Designing a nanobody against choline-binding protein Cbp5

The target was choline-binding protein Cbp5 from Streptococcus.

Target sequence: MASNCSGAMKASTWVYDKGEWYYVSSSGAMLANDWVKDNGKWYYLASSGKMLRNTYTPDGYYVGKSGAWQ

Starting nanobody, numbered sequentially rather than by an antibody scheme: QVQLAESGGGLVQPGGSLRLSCSASGGDFSRYAMGWYRQAPGKQRELVASIGSSRVPNTNYADSVKGRFTISRDNVEKRVYLEMNNLKPEDTAVYYCNADRPRYNYWGQGTQVTVSS

A model of the two together, with the target as the first chain:
Amino acid sequence: MASNCSGAMKASTWVYDKGEWYYVSSSGAMLANDWVKDNGKWYYLASSGKMLRNTYTPDGYYVGKSGAWQ
Amino acid sequence: QVQLAESGGGLVQPGGSLRLSCSASGGDFSRYAMGWYRQAPGKQRELVASIGSSRVPNTNYADSVKGRFTISRDNVEKRVYLEMNNLKPEDTAVYYCNADRPRYNYWGQGTQVTVSS
Repeated sequence: MASNCSGAMKASTWVYDKGEWYYVSSSGAMLANDWVKDNGKWYYLASSGKMLRNTYTPDGYYVGKSGAWQ
Repeated sequence: QVQLAESGGGLVQPGGSLRLSCSASGGDFSRYAMGWYRQAPGKQRELVASIGSSRVPNTNYADSVKGRFTISRDNVEKRVYLEMNNLKPEDTAVYYCNADRPRYNYWGQGTQVTVSS
């Protein structure tokens, strides 16, 4: 069985839980209060770890329906 | 501010290998996604390979280079590398290092790679 993580021991991944998206780093830590670039697009994880969407981030950038920064 | 300097370009025969290096100074290197782009004469600049920030170092490759090129980053030395194997004439271009984060995007001056017999 092949891993989905080519070139790395453990891939960073999105986690869906109770209607919200979260991002877990390669270390297993949940990303919070920071941006992640995934497949060419930037997403923001709030202090709770929740991916923001259809709103402005605390630093004033709009993220759309998908969560991607425009 | 982030300043980027590429090195390692040159002339190589088809099937050969090169390793590009990009050194970064200034700013918080660990927070930037890094990438290599290339531009051949008369063509638009295109993504070759990218690697995410230090905490999320996910990689992505253009289809034309998958299996031949490898991007990596050294967060201690603040460097990004592109290992290029099995080079083809179609890989001839100026290669640019890029540092990217929302609101902040920086480019190096470029390094020429020429694949010719």

All the structures and outcomes described here were computed, and none was measured in an experiment.

1. R31L+P57Y+P102Y ranked about level with the starting design, which remained the running best. In CDR3, Tyr102 kept the proline's contacts with target Trp35, Trp42 and Trp69, reached Tyr61 and hydrogen-bonded to Asp59. The CDR2 backbone gained hydrogen bonds to target Ser26, though position 57 still only grazed the surface. Leu31, however, gave up the arginine's salt bridge to target Asp34, so gains and losses may have cancelled.

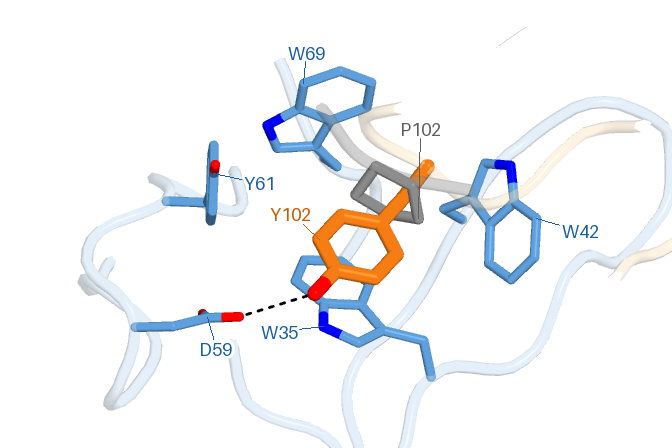
P102Y is shown with the old side chain in gray, the new one in orange, and target Trp35, Trp42, Asp59, Tyr61 and Trp69 in blue. In every panel, a dashed line is a polar contact in that particular model; the discussion ignores those that don't recur across predictions.

2. R31H+R55K+R103H ranked worse than the start. Binder Arg31 and Arg55 had both formed salt bridges with target Asp34, and Arg103 had rested against target Tyr61. The mutant could not be placed with confidence, so its contacts were unknown. Histidine is mostly neutral and lysine offers fewer hydrogen bonds than arginine, which may have left Asp34 less well paired.

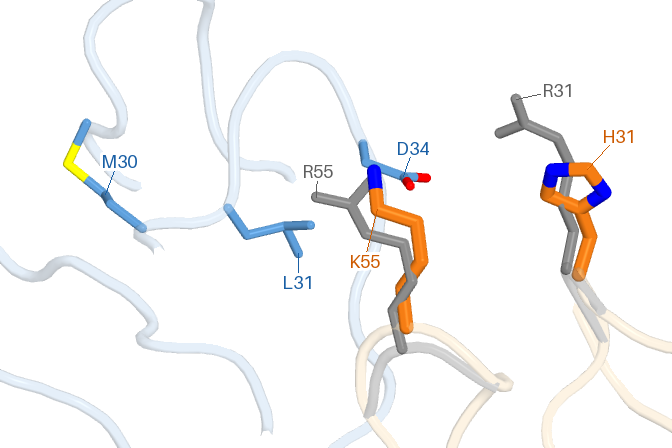
R55K and R31H are shown near target Met30, Leu31 and Asp34.

3. P57T+D100Q+P102N came out far behind in the prediction, with no reliable pose. Binder Asp100 had made a salt bridge to target Lys37 and a hydrogen bond to Trp42. Glutamine removed that charge, while Asn102 put a polar amide where proline had met the target's tryptophans. Either change could have been costly.

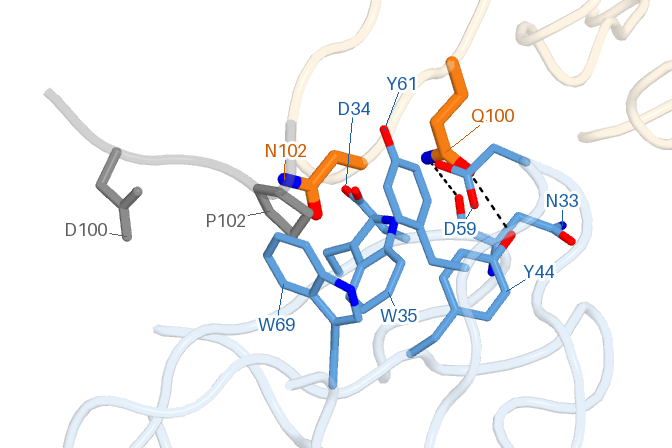
P102N and D100Q appear with target residues including Asp34, Trp35, Tyr61 and Trp69.

4. R55F+V56P+N58S was predicted to destabilize the complex. These CDR2 edits removed the charge that Arg55 had offered target Asp34, replaced the valine lying against target Tyr23, Leu31 and Val36, and shortened the side chain bonded to the backbone of target Lys37. Proline may also have bent the loop, but the binding geometry was too uncertain to tell.

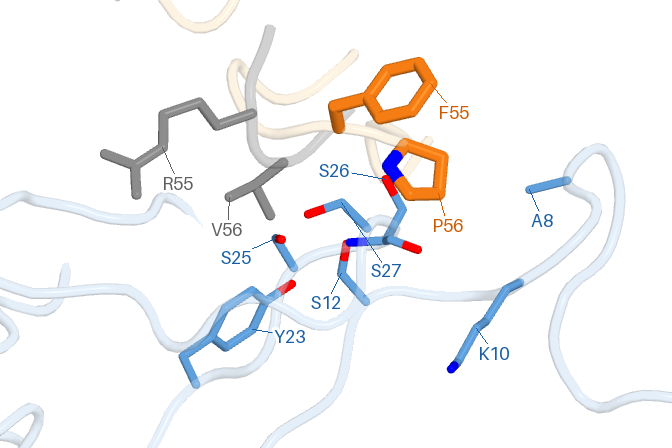
R55F and V56P are overlaid on the earlier design's pose, near target Ser12, Tyr23, Ser25 and Ser26.

5. With A33V+N58D+R101N, the design ranked far worse and had no dependable placement. Binder Ala33 had touched target Lys37 and Trp42, and Arg101 had also leaned on Trp42. Unlike asparagine, a charged Asp58 cannot donate a side-chain hydrogen bond, which plausibly cost the link to the target backbone, although the other edits may have contributed.

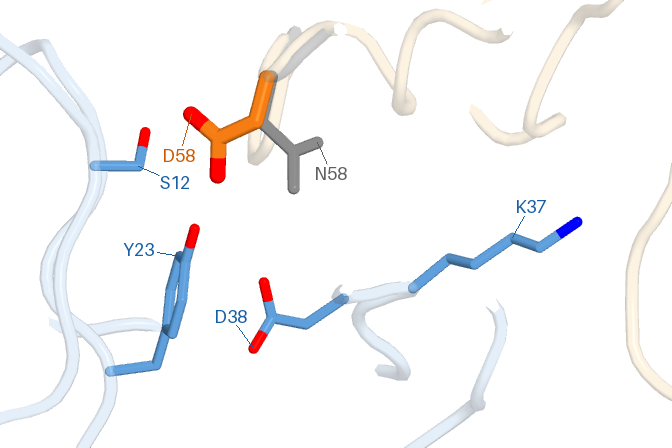
N58D is laid onto the earlier design's pose beside target Ser12, Tyr23, Lys37 and Asp38.

6. P102L ranked better and became the running best. Leu102 kept the contacts with target Trp35, Trp42 and Trp69 and added Tyr61. Its longer nonpolar side chain probably filled this aromatic patch more fully than proline had. Tyrosine had reached the same rings in mutant 1, where the accompanying edits may have masked a benefit.

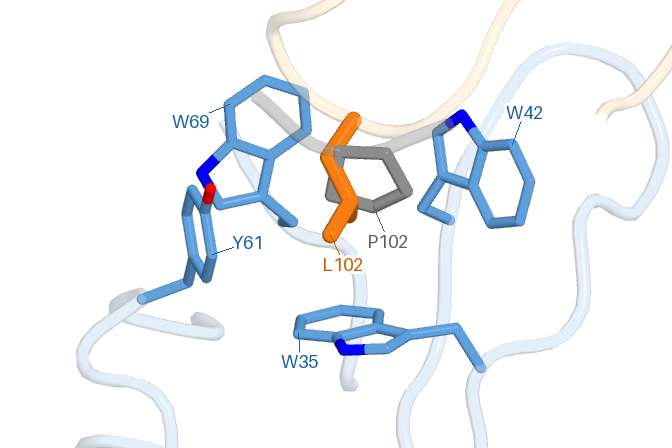
P102L is shown among target Trp35, Trp42, Tyr61 and Trp69.

7. R31K+R55S+L102G fell far behind the running best in the prediction, and no clear binding mode emerged. Gly102 had no side chain to offer the aromatic patch, and Ser55 could not keep the salt bridge to target Asp34. Those seemed likelier causes than the edit at binder Arg31, which had only brushed the target in the running best.

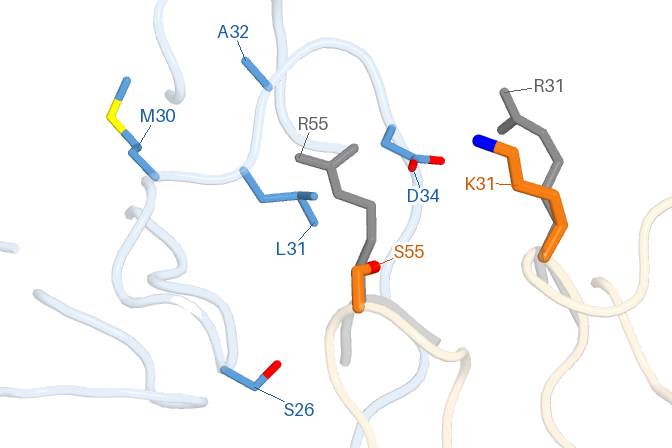
R55S and R31K are superimposed on the earlier design's pose near target Leu31, Ala32 and Asp34.

8. S53N ranked far worse. Binder Ser53 had made no consistent contact with the target, and the mutant yielded no trustworthy pose, so the contacts did not explain the drop.

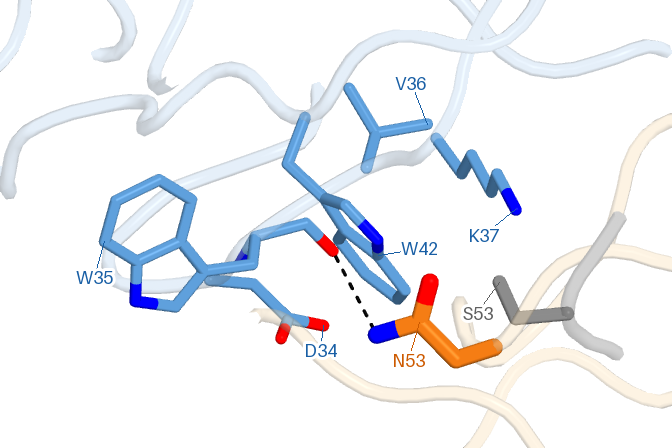
S53N is shown beside target Asp34, Trp35, Val36, Lys37 and Trp42.

9. V56L+N58Y+D100L was predicted to destabilize the complex severely. Leu100 could not replace the aspartate's salt bridge to target Lys37 or its hydrogen bond to Trp42. The larger side chains at binder positions 56 and 58 may also have crowded the surface around target Tyr23 and Lys37, but there was no convincing structure in which to check.

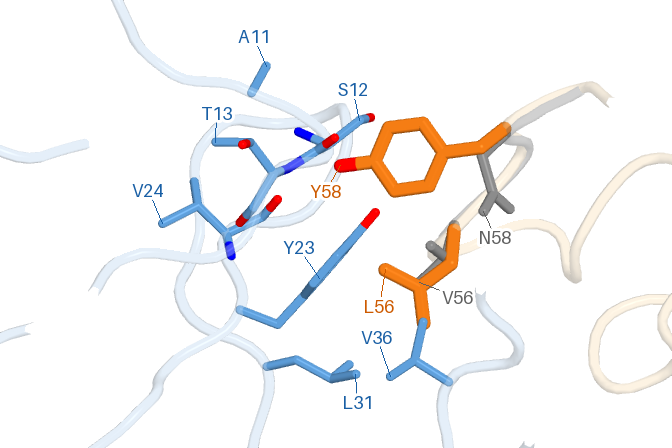
V56L and N58Y are placed on the earlier design's pose near target Thr13, Tyr23, Leu31 and Val36.

10. D100S came out far behind in the prediction, leaving the pose unresolved. This single edit isolated a position that mutants 3 and 9 had changed along with others. Serine is short and neutral, so the likely cost was the charge pairing with target Lys37, perhaps together with the hydrogen bond to Trp42.

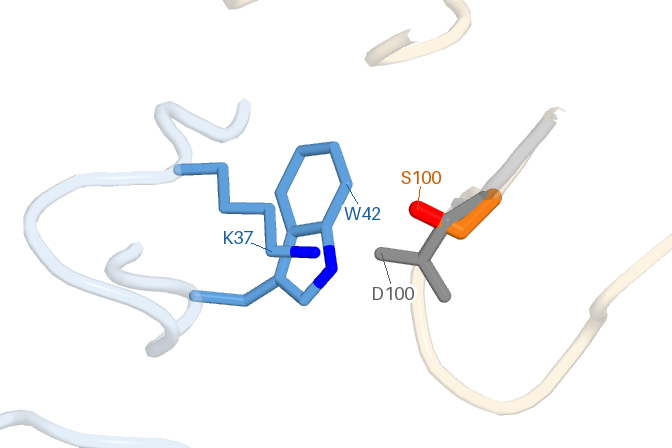
D100S is overlaid on the earlier design's pose with target Lys37 and Trp42.

11. N58L ranked far below the running best and could not be positioned reliably. Binder Asn58 had hydrogen-bonded to the backbone of target Lys37. Leucine is similar in size but lacks the amide, which suggested that polar bonding mattered more here than filling space.

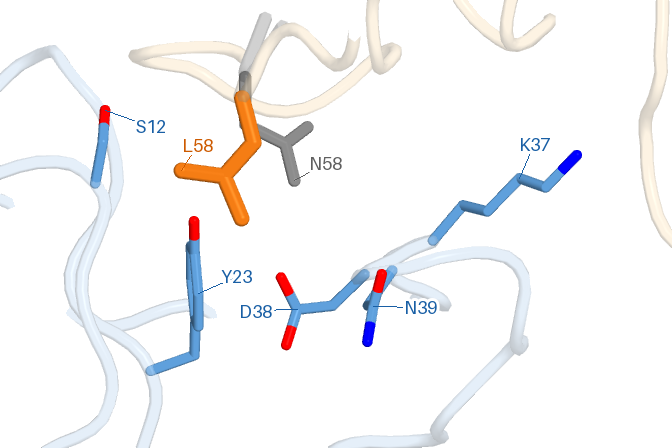
N58L is laid onto the earlier design's pose near target Tyr23, Lys37, Asp38 and Asn39.

12. A33L+G52Q+R103E came out ahead in the prediction, and all three edits joined P102L in the running best. Where Gly52 had made no steady contact, Gln52 lay against target Val36 and bonded to the Lys37 backbone. Binder Asn58 moved from that backbone to target Tyr23 and the Ser26 backbone, while Val56 traded target Val36 for Ser25. Leu33 touched target Lys37 instead of Trp42, and Glu103 added a hydrogen bond to target Tyr61 while keeping the arginine's packing. Together these changes apparently outweighed the lost salt bridge from Arg55 to target Asp34, though no single edit could be credited.

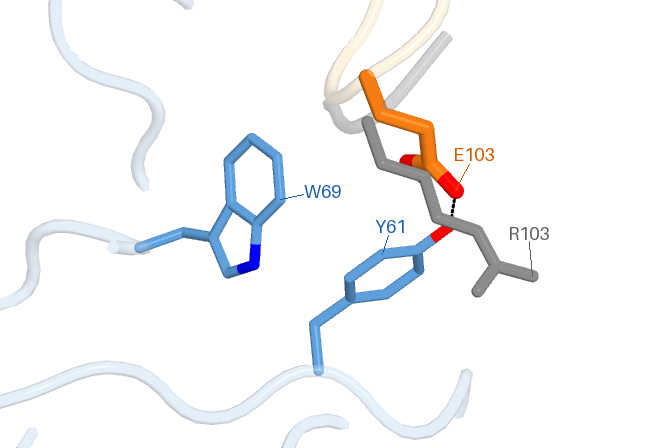
R103E is shown next to target Tyr61 and Trp69.

13. L102D was predicted to destabilize the complex greatly, and it gave no credible pose. Leucine had sat among target Trp35, Trp42, Tyr61 and Trp69. Burying a carboxylate there would mean stripping away its water with no positive partner among those rings, a likely reason for the loss.

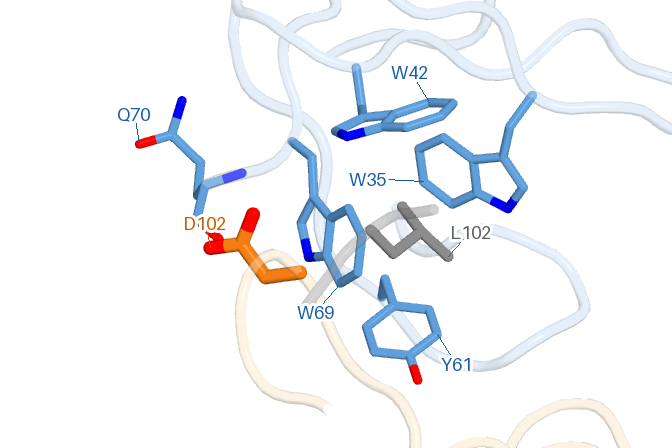
L102D appears with target Trp35, Trp42, Tyr61, Trp69 and Gln70.

14. S53N ranked better this time and was carried forward. Ser53 had only skimmed target Asp34, whereas Asn53 hydrogen-bonded to the backbone of target Trp35. The same edit had ranked far worse in mutant 8, so its value depended on A33L+G52Q+R103E. Perhaps the neighbouring Gln52 now held the loop where the amide could reach the target strand.

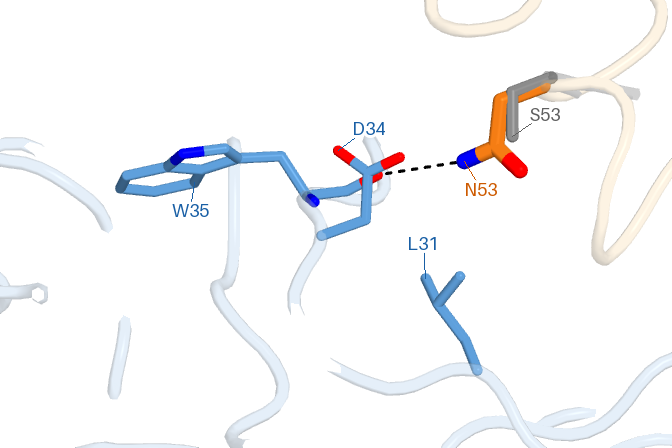
S53N is shown alongside target Leu31, Asp34 and Trp35.

15. R31P came out behind in the prediction. Arg31 had formed a salt bridge with target Asp34, while Pro31 made no lasting contact. The missing charge was a plausible cause, but proline may also have strained CDR1, and mutant 1 had lost this bridge amid other edits without a net penalty.

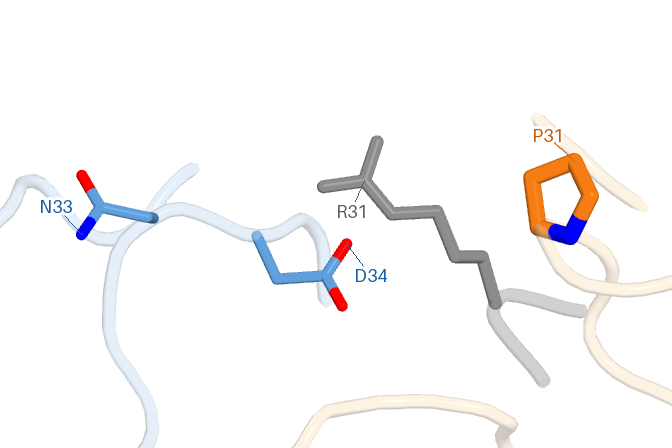
R31P is shown near target Asn33 and Asp34.

16. V56G ranked far worse. Valine had nestled against target Tyr23, Ser25 and Leu31, and glycine held none of them. The binder shifted, Asn53 lost its bond to target Trp35, and Arg55 swapped the backbone of target Ala32 for that of Met30. Val56 therefore seemed to help position the whole loop.

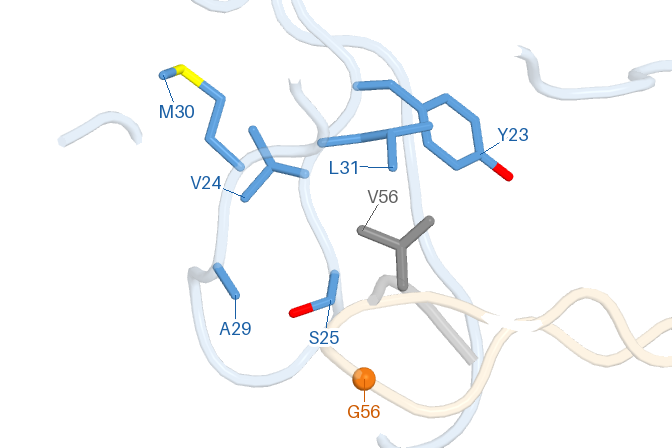
V56G is drawn with target residues including Tyr23, Ser25, Met30 and Leu31.

17. V56F was predicted to destabilize the complex. Phe56 kept the valine's partners and also reached target Val24, Ala29 and Met30. However, Gln52 came away from target Val36, and Asn53 bonded to target Asp34 in place of the Trp35 backbone. The bulky ring probably gained its contacts at the expense of its neighbours' fit.

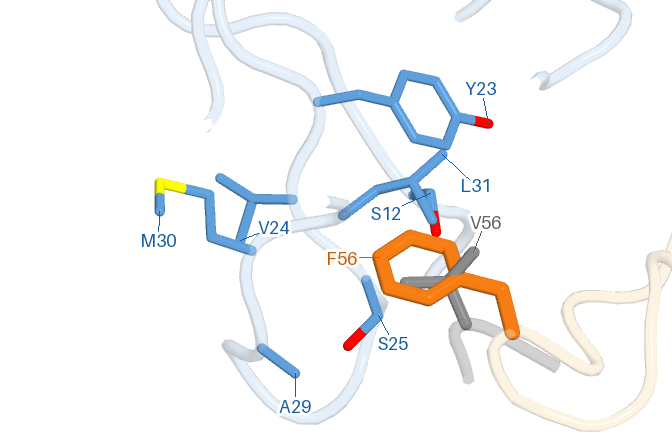
V56F is shown among target Tyr23, Val24, Ser25, Ala29, Met30 and Leu31.

18. N58H+D100S+L102R ranked far worse, with no well-defined pose. Binder Asn58 had bonded to target Tyr23 and the backbones of Val24 and Ser26, a network that histidine might not fit. Ser100 removed the charge facing target Lys37, and Arg102 brought a charge into the aromatic patch. Any of these could have contributed.

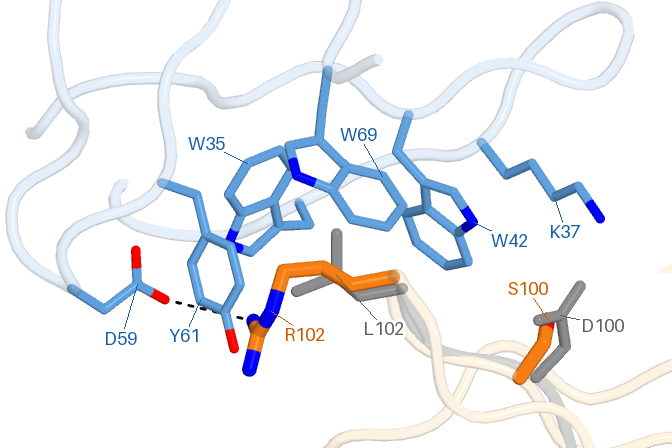
L102R and D100S appear with target Trp35, Lys37, Trp42, Asp59, Tyr61 and Trp69.

The best design overall was mutant 14, carrying A33L+G52Q+S53N+P102L+R103E. It ranked far better than the start, and its interface was predicted with moderate confidence.

Final sequence: QVQLAESGGGLVQPGGSLRLSCSASGGDFSRYLMGWYRQAPGKQRELVASIQNSRVPNTNYADSVKGRFTISRDNVEKRVYLEMNNLKPEDTAVYYCNADRLEYNYWGQGTQVTVSS

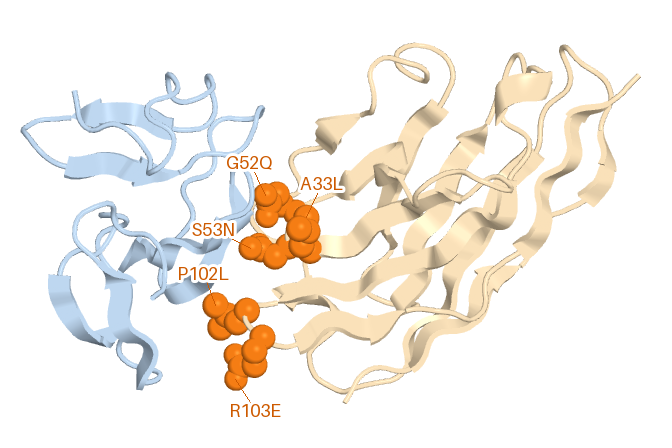
The whole final complex is shown with the target in pale blue, the binder in pale orange and the side chains that differ from the start as orange spheres.

In CDR3, the predictions favored a sizeable nonpolar residue at 102, with leucine against target Trp35, Trp42, Tyr61 and Trp69, and an aspartate at 100 to pair with target Lys37. In CDR2, they favored a compact valine at 56 and amides that could bond to the target backbone: Asn58, Gln52 and Asn53. Gln52 was supported only as a set with Leu33 and Glu103, and Asn53 helped only once that set was present. Binder Arg31, Arg55 and Arg101 all paired with target Asp34 in the final model, suggesting that positive charge suited that spot.

The predictions disfavored neutral replacements for Asp100, aspartate at 102, leucine at 58, proline at 31, and both glycine and phenylalanine at 56. Glycine, asparagine and arginine at 102 also ranked poorly, though only in combination with other edits.